Scientist: The target is the bacterial putative septation protein SpoVG: MKITEVKVYPSREGGRLKAYATIVFENSFIVRDLKVIEGHKGLFVSMPSRRRKDGSFRDIVHPLNSETRKMIEDMIIQEYERAQSSGDFASLKEDNQ

The starting nanobody, numbered sequentially, is: QVQLVESGGGVVQTGDSLMLSCTVSGHTISTSNLGWFRQTPRKQREFVAAIGWVQNLPIYGNSVKGRFTVSRDNAKNMVYLRMNSLKPEDTAVYFCAVLDPSYRSVTRPEQYAYWGQGTQVTVSS

Modelled complex:
């Protein structure tokens, strides 16, 4: 399973949320609302989730194994770092439909 | 035991090109993120370039973007840094390194698990 597109959008909020991301698999399946977050052990990717009635969150899209999680997280965080160093983030204005 | 050995450093003139190589032994790099850093006396290590394992994505520091190219050869277990249009400001000891697999940020030197001994690059005016 190959990631065929990654876009990373900087967060306008201060704090631990650094960016939002989208990924496309096989030119055929898109996942939106992934998040780049600064945690205690550095940057990680939060998967798309839904708030439950008890106030907890459940991931609605997520990898089923550690190898796939590593691939997704490495790709998104490295695109974030590439875009941050080059000033070349995807723009919310460019994504206006 | 993991070892990284840089080679290809030397003394060159402003405007010259130079290719650094890094040979990795004791560790297969095919799913590793790899970085190049440089250091001058009394300064912290500066991020130069990195190459991710997913799609071999290159990432460059601002001071070298457009002049340097990072690449890898997984079959030879090697990482390269081609340095074009060298300037006196590029004079430093250059290190290759392997990112700790529990971390994700290629620009943060404290997240790297294995380091080479470094190779000196000196650019004369």
């Amino acid at each position: 399973m190959k990631i065929t597109e990654v876009k990373v959008y900087p967060s306008r909020e201060g704090g631990r949320l650094k960016a939002y991301a989208t990924i496309v698999f096989e030119n055929s399946f898109i996942v939106r609302d992934l998040k780049v977050i600064e945690g205690h052990k550095g940057l990680f990717v939060s998967m798309p989730s839904r708030r439950r009635k008890d106030g907890s969150f459940r991931d609605i899209v997520h990898p089923l194994n550690s190898e796939t999680r590593k691939m997704i997280e490495d790709m998104i965080i490295q695109e974030y770092e590439r875009a941050q160093s080059s000033g070349d983030f995807a723009s919310l204005k460019e994504d206006n439909q | 035991q993991v070892q990284l050995v840089e080679s290809g450093g030397g003394v060159v003139q402003t405007g010259d090109s130079l290719m650094l190589s890094c040979t990795v032994s004791g560790h297969t790099i095919s799913t590793s993120n790899l970085g190049w850093f440089r250091q001058t006396p009394r300064k912290q290590r500066e991020f130069v370039a990195a190459i991710g394992w997913v799609q071999n994505l290159p990432i460059y520091g601002n001071s070298v973007k457009g002049r340097f190219t990072v690449s890898r050869d997984n079959a030879k277990n090697m990482v390269y840094l081609r340095m074009n249009s060298l300037k006196p400001e590029d004079t430093a000891v250059y290190f290759c390194a392997v990112l700790d697999p529990s971390y994700r940020s290629v620009t943060r030197p404290e997240q790297y698990a294995y380091w080479g001994q470094g190779t000196q690059v000196t650019v004369s005016s």

Colleague: All structures and binding effects discussed here are computed, and none are measured.

Scientist: The first trial makes Leu57→Val/Arg108→Asn in the nanobody. How does it compare with the start?

Colleague: Predicted affinity is far lower, so the start remains the reference. There, Leu57 in CDR2 rests against target Gln78, and Arg108 in CDR3 forms a salt bridge with target Glu38. Valine is shorter and asparagine uncharged, so either could cost a contact, but the variant cannot be placed reliably.

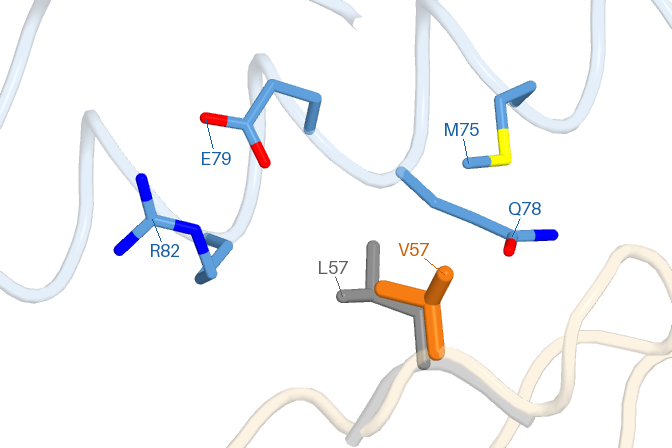
Leu57→Val near target Met75, Gln78, Glu79 and Arg82, with the old side chain gray, the new one orange and target residues blue. These views use one predicted model apiece and draw its polar contacts as dashes; the text follows the consensus of the predictions, so the two can differ.

Scientist: What about Gln55→Asn in CDR2 with Thr107→Ile in CDR3?

Colleague: Gln55→Asn/Thr107→Ile outperforms the start in silico and becomes the reference. Asn55 still lies against target Met75 but loses glutamine's hydrogen bond to the target's Ile3 backbone. Ile107 keeps threonine's packing on target Glu81 without its hydrogen bond. Nanobody Lys65 gains a bond to the target's Ser85 backbone. Isoleucine may cover the glutamate's nonpolar stem better, though neither replacement can be credited separately.

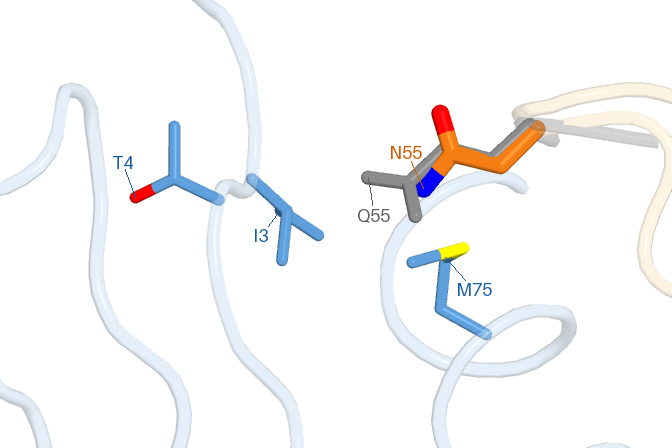
Gln55→Asn beside target Ile3, Thr4 and Met75.

Scientist: And Arg104→Tyr/Val106→Ala/Ile107→Thr, all in CDR3?

Colleague: That is a much poorer predicted binder, with no dependable pose. In the reference, Arg104 lies along the target helix at Lys70, Glu73, Asp74 and Ile77, forming salt bridges with both acids. Val106 contacts target Gln78 and bonds through its backbone to target Glu81, which Ile107 also touches. Losing the charge and trimming two nonpolar side chains may loosen the whole loop.

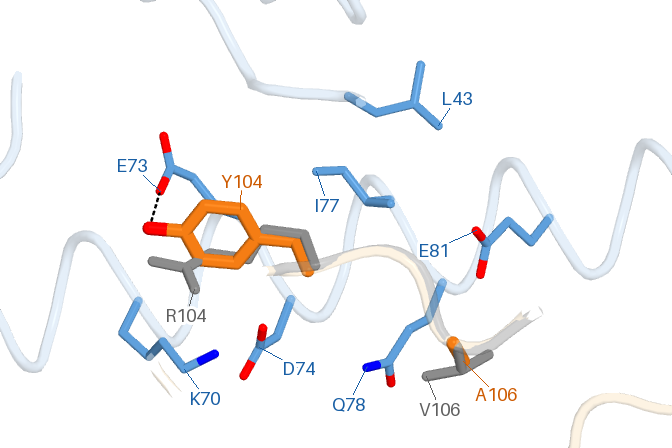
Arg104→Tyr/Val106→Ala among target Leu43, Lys70, Glu73, Asp74, Ile77, Gln78 and Glu81.

Scientist: How does Asn33→Thr fare in CDR1?

Colleague: It scores far below the reference. Asn33 hydrogen-bonds to target Asp74 and Gln78, one helical turn apart. Its amide can both donate and accept bonds, and threonine's shorter, branched side chain probably cannot span the same partners. The new geometry is too uncertain to confirm that.

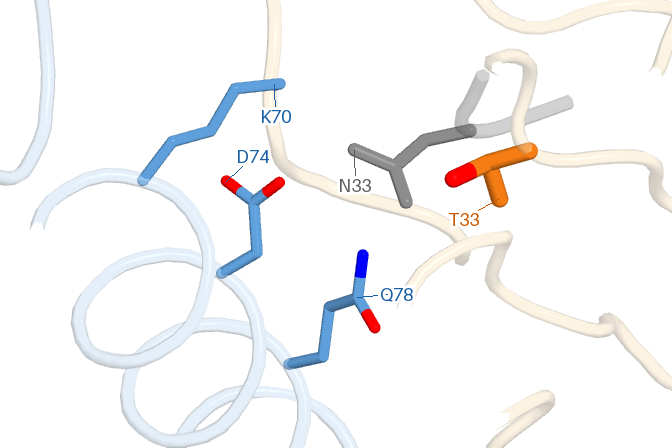
Asn33→Thr facing target Lys70, Asp74 and Gln78.

Scientist: What does Ser105→Gly do in CDR3?

Colleague: Predicted binding is much weaker, and no convincing complex emerges. Ser105 hydrogen-bonds to target Glu81. Glycine removes that bond, but it also frees the backbone, so the cost may come from a floppier loop.

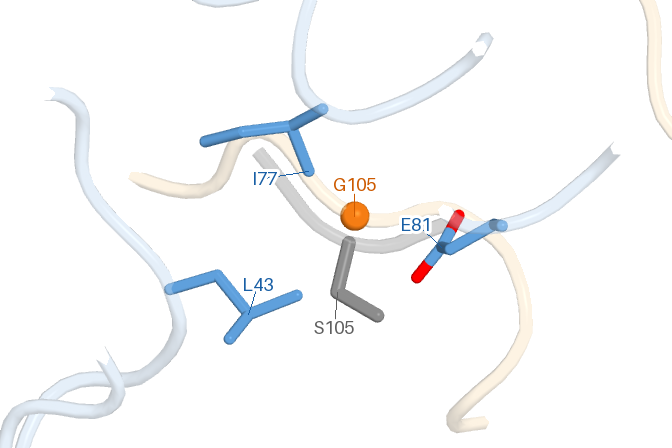
Ser105→Gly near target Leu43, Ile77 and Glu81.

Scientist: Suppose the trial is Arg104→Met/Ser105→Ala.

Colleague: It underperforms the reference in silico. Met104 still lies on target Glu73, Asp74 and Ile77 and adds a backbone bond to target Gln78, but cannot form salt bridges. Ala105 only grazes target Ile77 and Glu81. Elsewhere, nanobody Asn55, Leu57 and Pro101 gain contacts, while Thr31, Tyr103 and Arg108 lose theirs. The missing charge pairs may outweigh the gains.

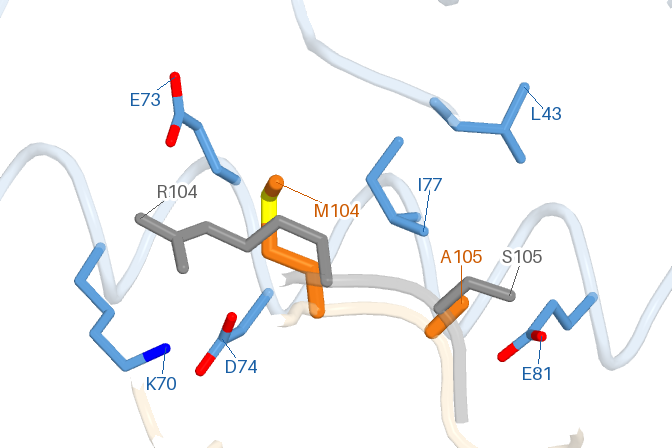
Arg104→Met/Ser105→Ala beside target Leu43, Lys70, Glu73, Asp74, Ile77 and Glu81.

Scientist: Where does Asn33→Arg/Val106→Gln land?

Colleague: Far below the reference in predicted affinity, without a trustworthy pose. Both original residues meet target Gln78, Asn33 by hydrogen bonding and Val106 by packing. Arginine could in principle pair with target Asp74, but two longer side chains may crowd this part of the helix.

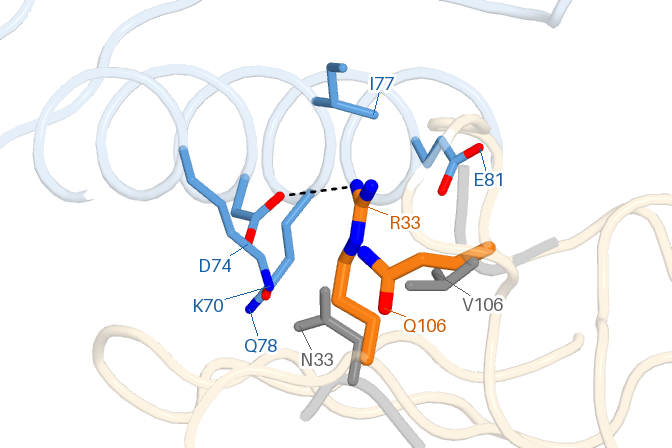
Asn33→Arg/Val106→Gln around target Lys70, Asp74, Ile77, Gln78 and Glu81.

Scientist: Next is Pro58→Thr in CDR2 with Tyr103→Arg/Arg104→Tyr in CDR3.

Colleague: This variant underperforms heavily in silico, and its placement is unresolved. In the reference, Pro58 just brushes target Arg82, Tyr103 leans on target Lys41, and Arg104 pairs with target Glu73 and Asp74. Tyr104 appears in both this loss and an earlier one, making it a suspect, but it is not isolated.

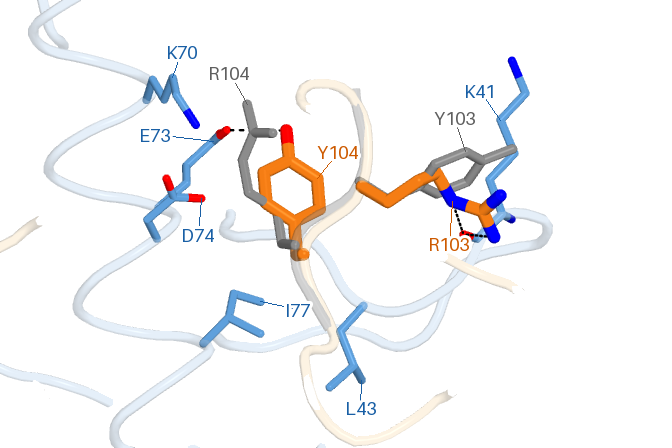
Tyr103→Arg/Arg104→Tyr near target Lys41, Leu43, Lys70, Glu73, Asp74 and Ile77.

Scientist: And Val106→His alone?

Colleague: Predicted affinity drops sharply. Val106 fits against target Gln78 while its backbone bonds to target Glu81. There is no reliable model of the histidine complex, but a larger, polar ring may push that backbone away. Together with the alanine and glutamine variants, this suggests a close fit for valine.

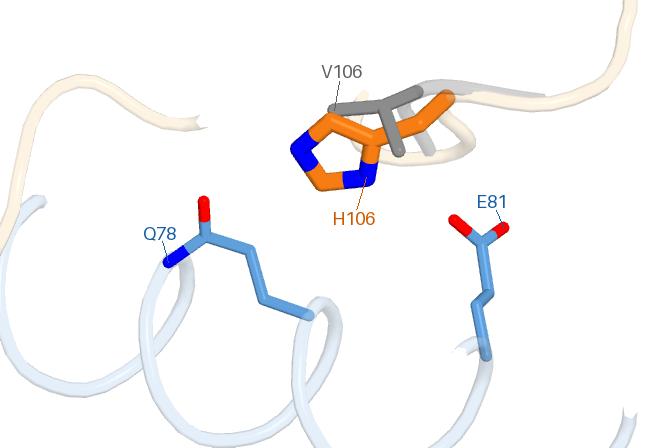
Val106→His beside target Gln78 and Glu81.

Scientist: What happens with Tyr103→Arg alone?

Colleague: It is a better predicted binder and becomes the reference. Where tyrosine packs on Lys41 in a target loop, arginine hydrogen-bonds to that residue's backbone. Its long, flexible side chain presumably reaches the carbonyl while avoiding the lysine's positive charge. Nanobody Leu57 gains packing on target Arg82, and Arg104 loses its packing on target Asp74 but keeps the salt bridge. The earlier triple's loss therefore probably involves its other replacements.

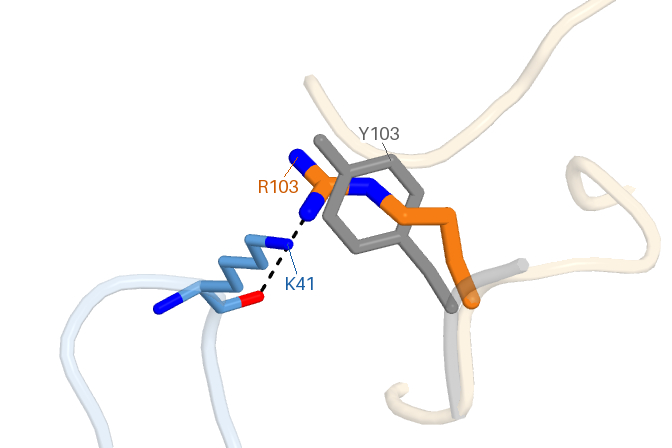
Tyr103→Arg next to target Lys41.

Scientist: How about Asn55→Leu/Arg104→Tyr/Ile107→Thr?

Colleague: Predicted binding is far weaker, with no credible docking arrangement. Leucine might seem suited to Asn55's neighbor, target Met75. However, tyrosine again removes Arg104's salt bridges, and threonine offers target Glu81 less nonpolar surface than isoleucine. Every Tyr104 variant so far scores poorly, though always alongside other replacements.

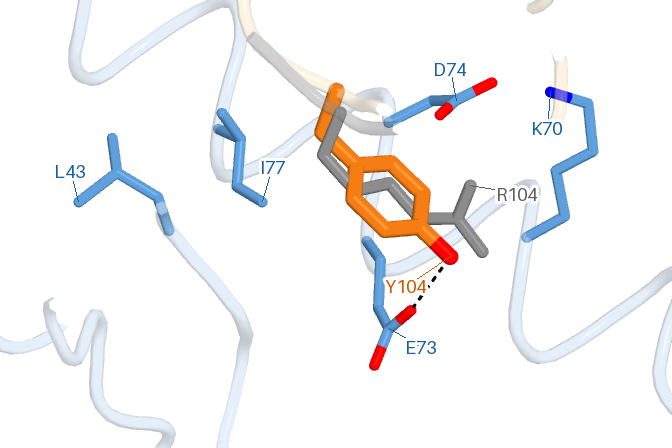
Arg104→Tyr among target Leu43, Lys70, Glu73, Asp74 and Ile77.

Scientist: What comes of Gly52→Leu in CDR2 with Arg103→Gly/Ser105→Asp?

Colleague: A much lower predicted affinity, and only an uncertain pose. Gly52 barely meets target Gln78, and leucine may not fit there. Glycine at 103 removes the side chain that bonds to the target's Lys41 backbone. Aspartate at 105 would put a negative charge beside target Glu81, serine's bonding partner. Any of these could contribute.

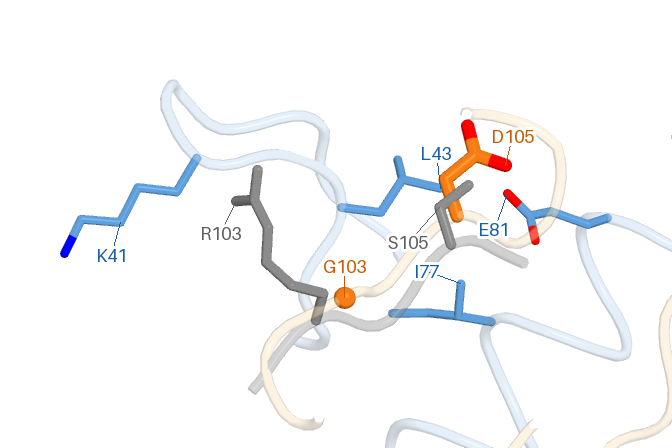
Arg103→Gly/Ser105→Asp, overlaid on the earlier design's pose, with target Lys41, Leu43, Ile77 and Glu81.

Scientist: What is the effect of Ile59→Asn in CDR2?

Colleague: It scores below the reference. Isoleucine packs on target Gln78 and Arg82, whereas asparagine keeps only Arg82 and forms no hydrogen bond in return. Nanobody Trp53 gains a contact, Asn55 and Leu57 switch partners, and Arg108 loses its salt bridge to target Glu38. In this setting, the polar side chain seems to give up packing without compensation.

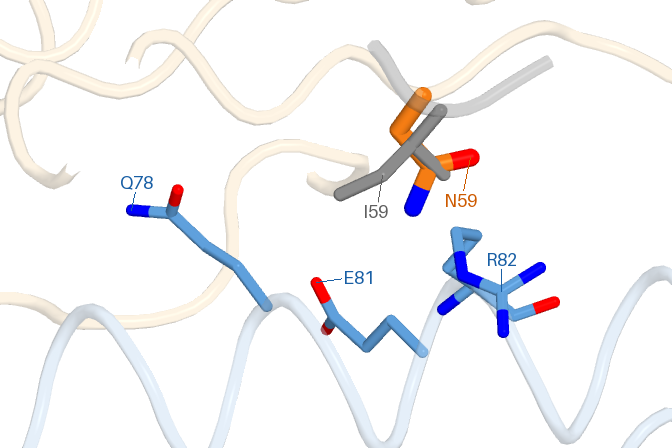
Ile59→Asn near target Gln78, Glu81 and Arg82.

Scientist: Then Trp53→Tyr in CDR2 with Ile107→Thr/Gln111→Asn in CDR3?

Colleague: That is a far poorer predicted binder. Trp53 packs on target Met71 and hydrogen-bonds to target Asp74, but the smaller tyrosine hardly touches either. Thr107 restores its bond to target Glu81, while Asn111 loses glutamine's faint contact with target Lys41 and Gly42. Nanobody Thr31 also loses its backbone bond to target Lys70. Losing tryptophan's dual role is a plausible cause, though not an isolated one.

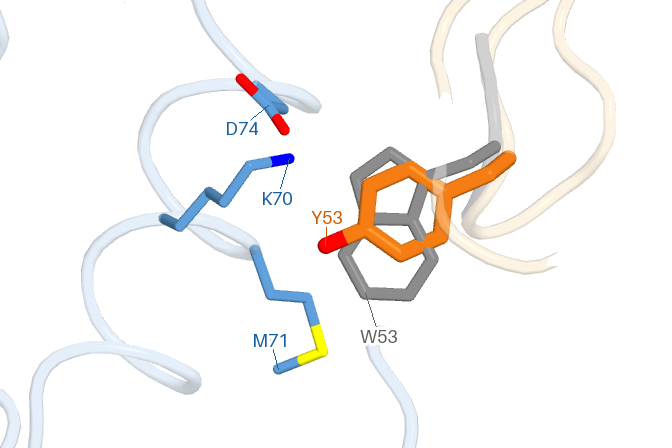
Trp53→Tyr facing target Lys70, Met71 and Asp74.

Scientist: How does Ser105→Gly/Ile107→Val compare?

Colleague: It scores far below the reference. Val107 preserves packing on target Glu81, but Gly105 loses serine's bond and scarcely reaches the helix. Nanobody Arg104 now sits close to target Lys70, bringing like charges together. Despite new bonds from nanobody Asn55 and Asn62, the result resembles that of glycine alone, consistent with a loop that needs restraint.

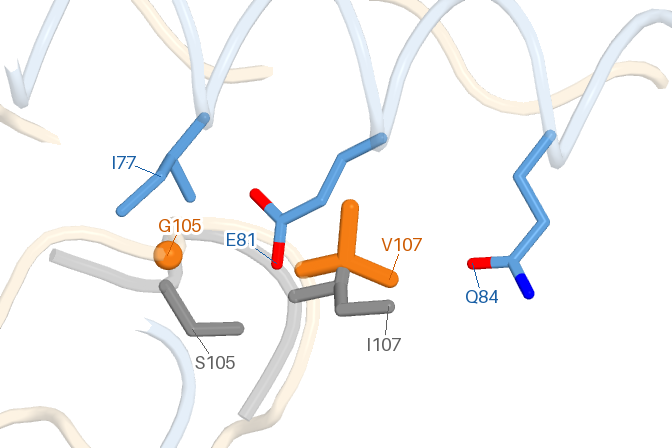
Ser105→Gly/Ile107→Val beside target Ile77, Glu81 and Gln84.

Scientist: And Ile59→Asn/Arg104→His/Ser105→Ala together?

Colleague: The combination outperforms the reference in silico and takes its place. Asn59 now hydrogen-bonds to the backbone of target Gln78 and Arg82. His104 gives up arginine's salt bridges but packs on target Glu73 and Ile77, hydrogen-bonds to target Asp74, and bonds through its backbone to Gln78. Ala105 makes only light contact, so serine's bond is dispensable here. Asn59 alone and Ala105 with Met104 both score below their references, which suggests that these replacements depend on their surroundings. Histidine may seat the loop differently, but cannot take sole credit.

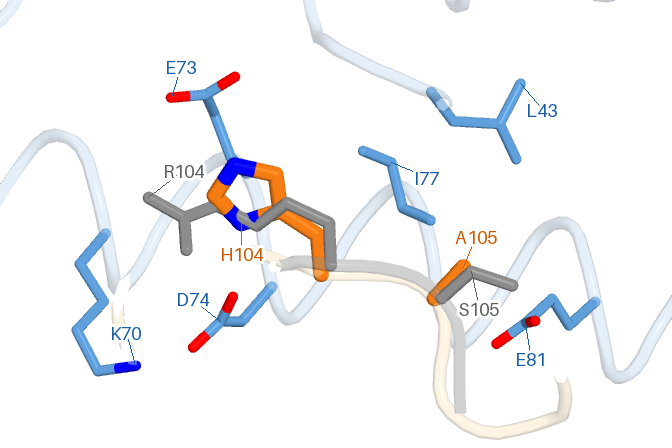
Arg104→His/Ser105→Ala among target Leu43, Lys70, Glu73, Asp74, Ile77 and Glu81.

Scientist: What about Thr31→Gln/Asn55→Asp/Val106→Arg, spanning all three CDRs?

Colleague: Predicted binding is much weaker, and the model finds no dependable pose. Thr31 only skims target Lys70 in the reference. Asn55 bonds to the target's Ile3 backbone, and aspartate would lose the amide's ability to donate a hydrogen bond. Arginine at 106 may crowd target Gln78, as suspected for other large residues there.

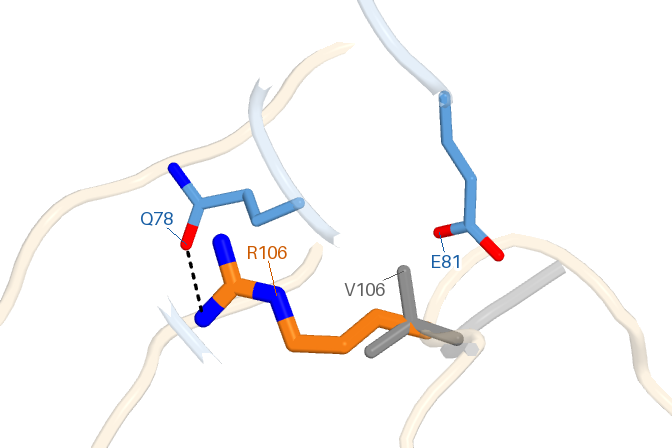
Val106→Arg near target Gln78 and Glu81.

Scientist: Which design comes out best overall?

Colleague: The one carrying Gln55→Asn/Ile59→Asn/Tyr103→Arg/Arg104→His/Ser105→Ala/Thr107→Ile. Its predicted affinity is far higher than the start's, and its interface is confidently modelled.

Its sequence is: QVQLVESGGGVVQTGDSLMLSCTVSGHTISTSNLGWFRQTPRKQREFVAAIGWVNNLPNYGNSVKGRFTVSRDNAKNMVYLRMNSLKPEDTAVYFCAVLDPSRHAVIRPEQYAYWGQGTQVTVSS

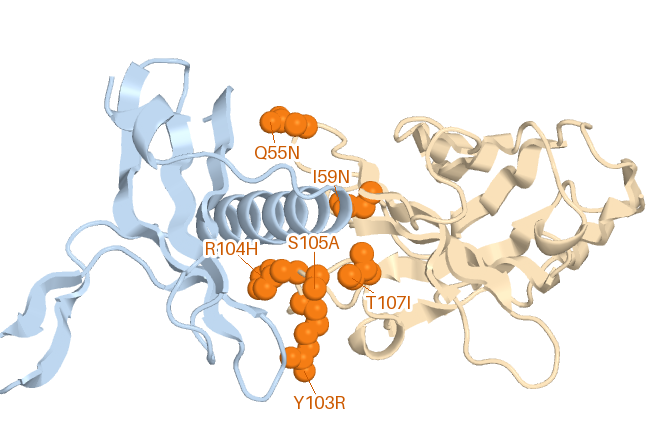
The final complex, with the target pale blue, the nanobody pale orange and side chains that differ from the start as orange spheres.

Scientist: So what does this target want from a binder?

Colleague: The predictions favor a close fit along the target helix from Lys70 to Ser85. On the nanobody, that means an amide at 33 bridging target Asp74 and Gln78, tryptophan at 53 covering target Met71 and bonding to Asp74, and compact valine at 106 against Gln78. Nonpolar Val54 and Leu57 cover target Met75, and Ile107 lies on target Glu81. Away from the helix, Asn55 bonds to the target's Ile3 backbone, Arg103 to its Lys41 backbone, and Arg108 pairs with its Glu38.

Position 104 appears to suit a side chain that both packs and bonds to target Asp74, with histidine favored in the company of Asn59 and Ala105. The predictions argue against threonine at 33, glycine at 105 and histidine at 106. Less certainly, because they appear only in combinations, they disfavor tyrosine at 53 or 104, aspartate at 105 and other long side chains at 33 or 106.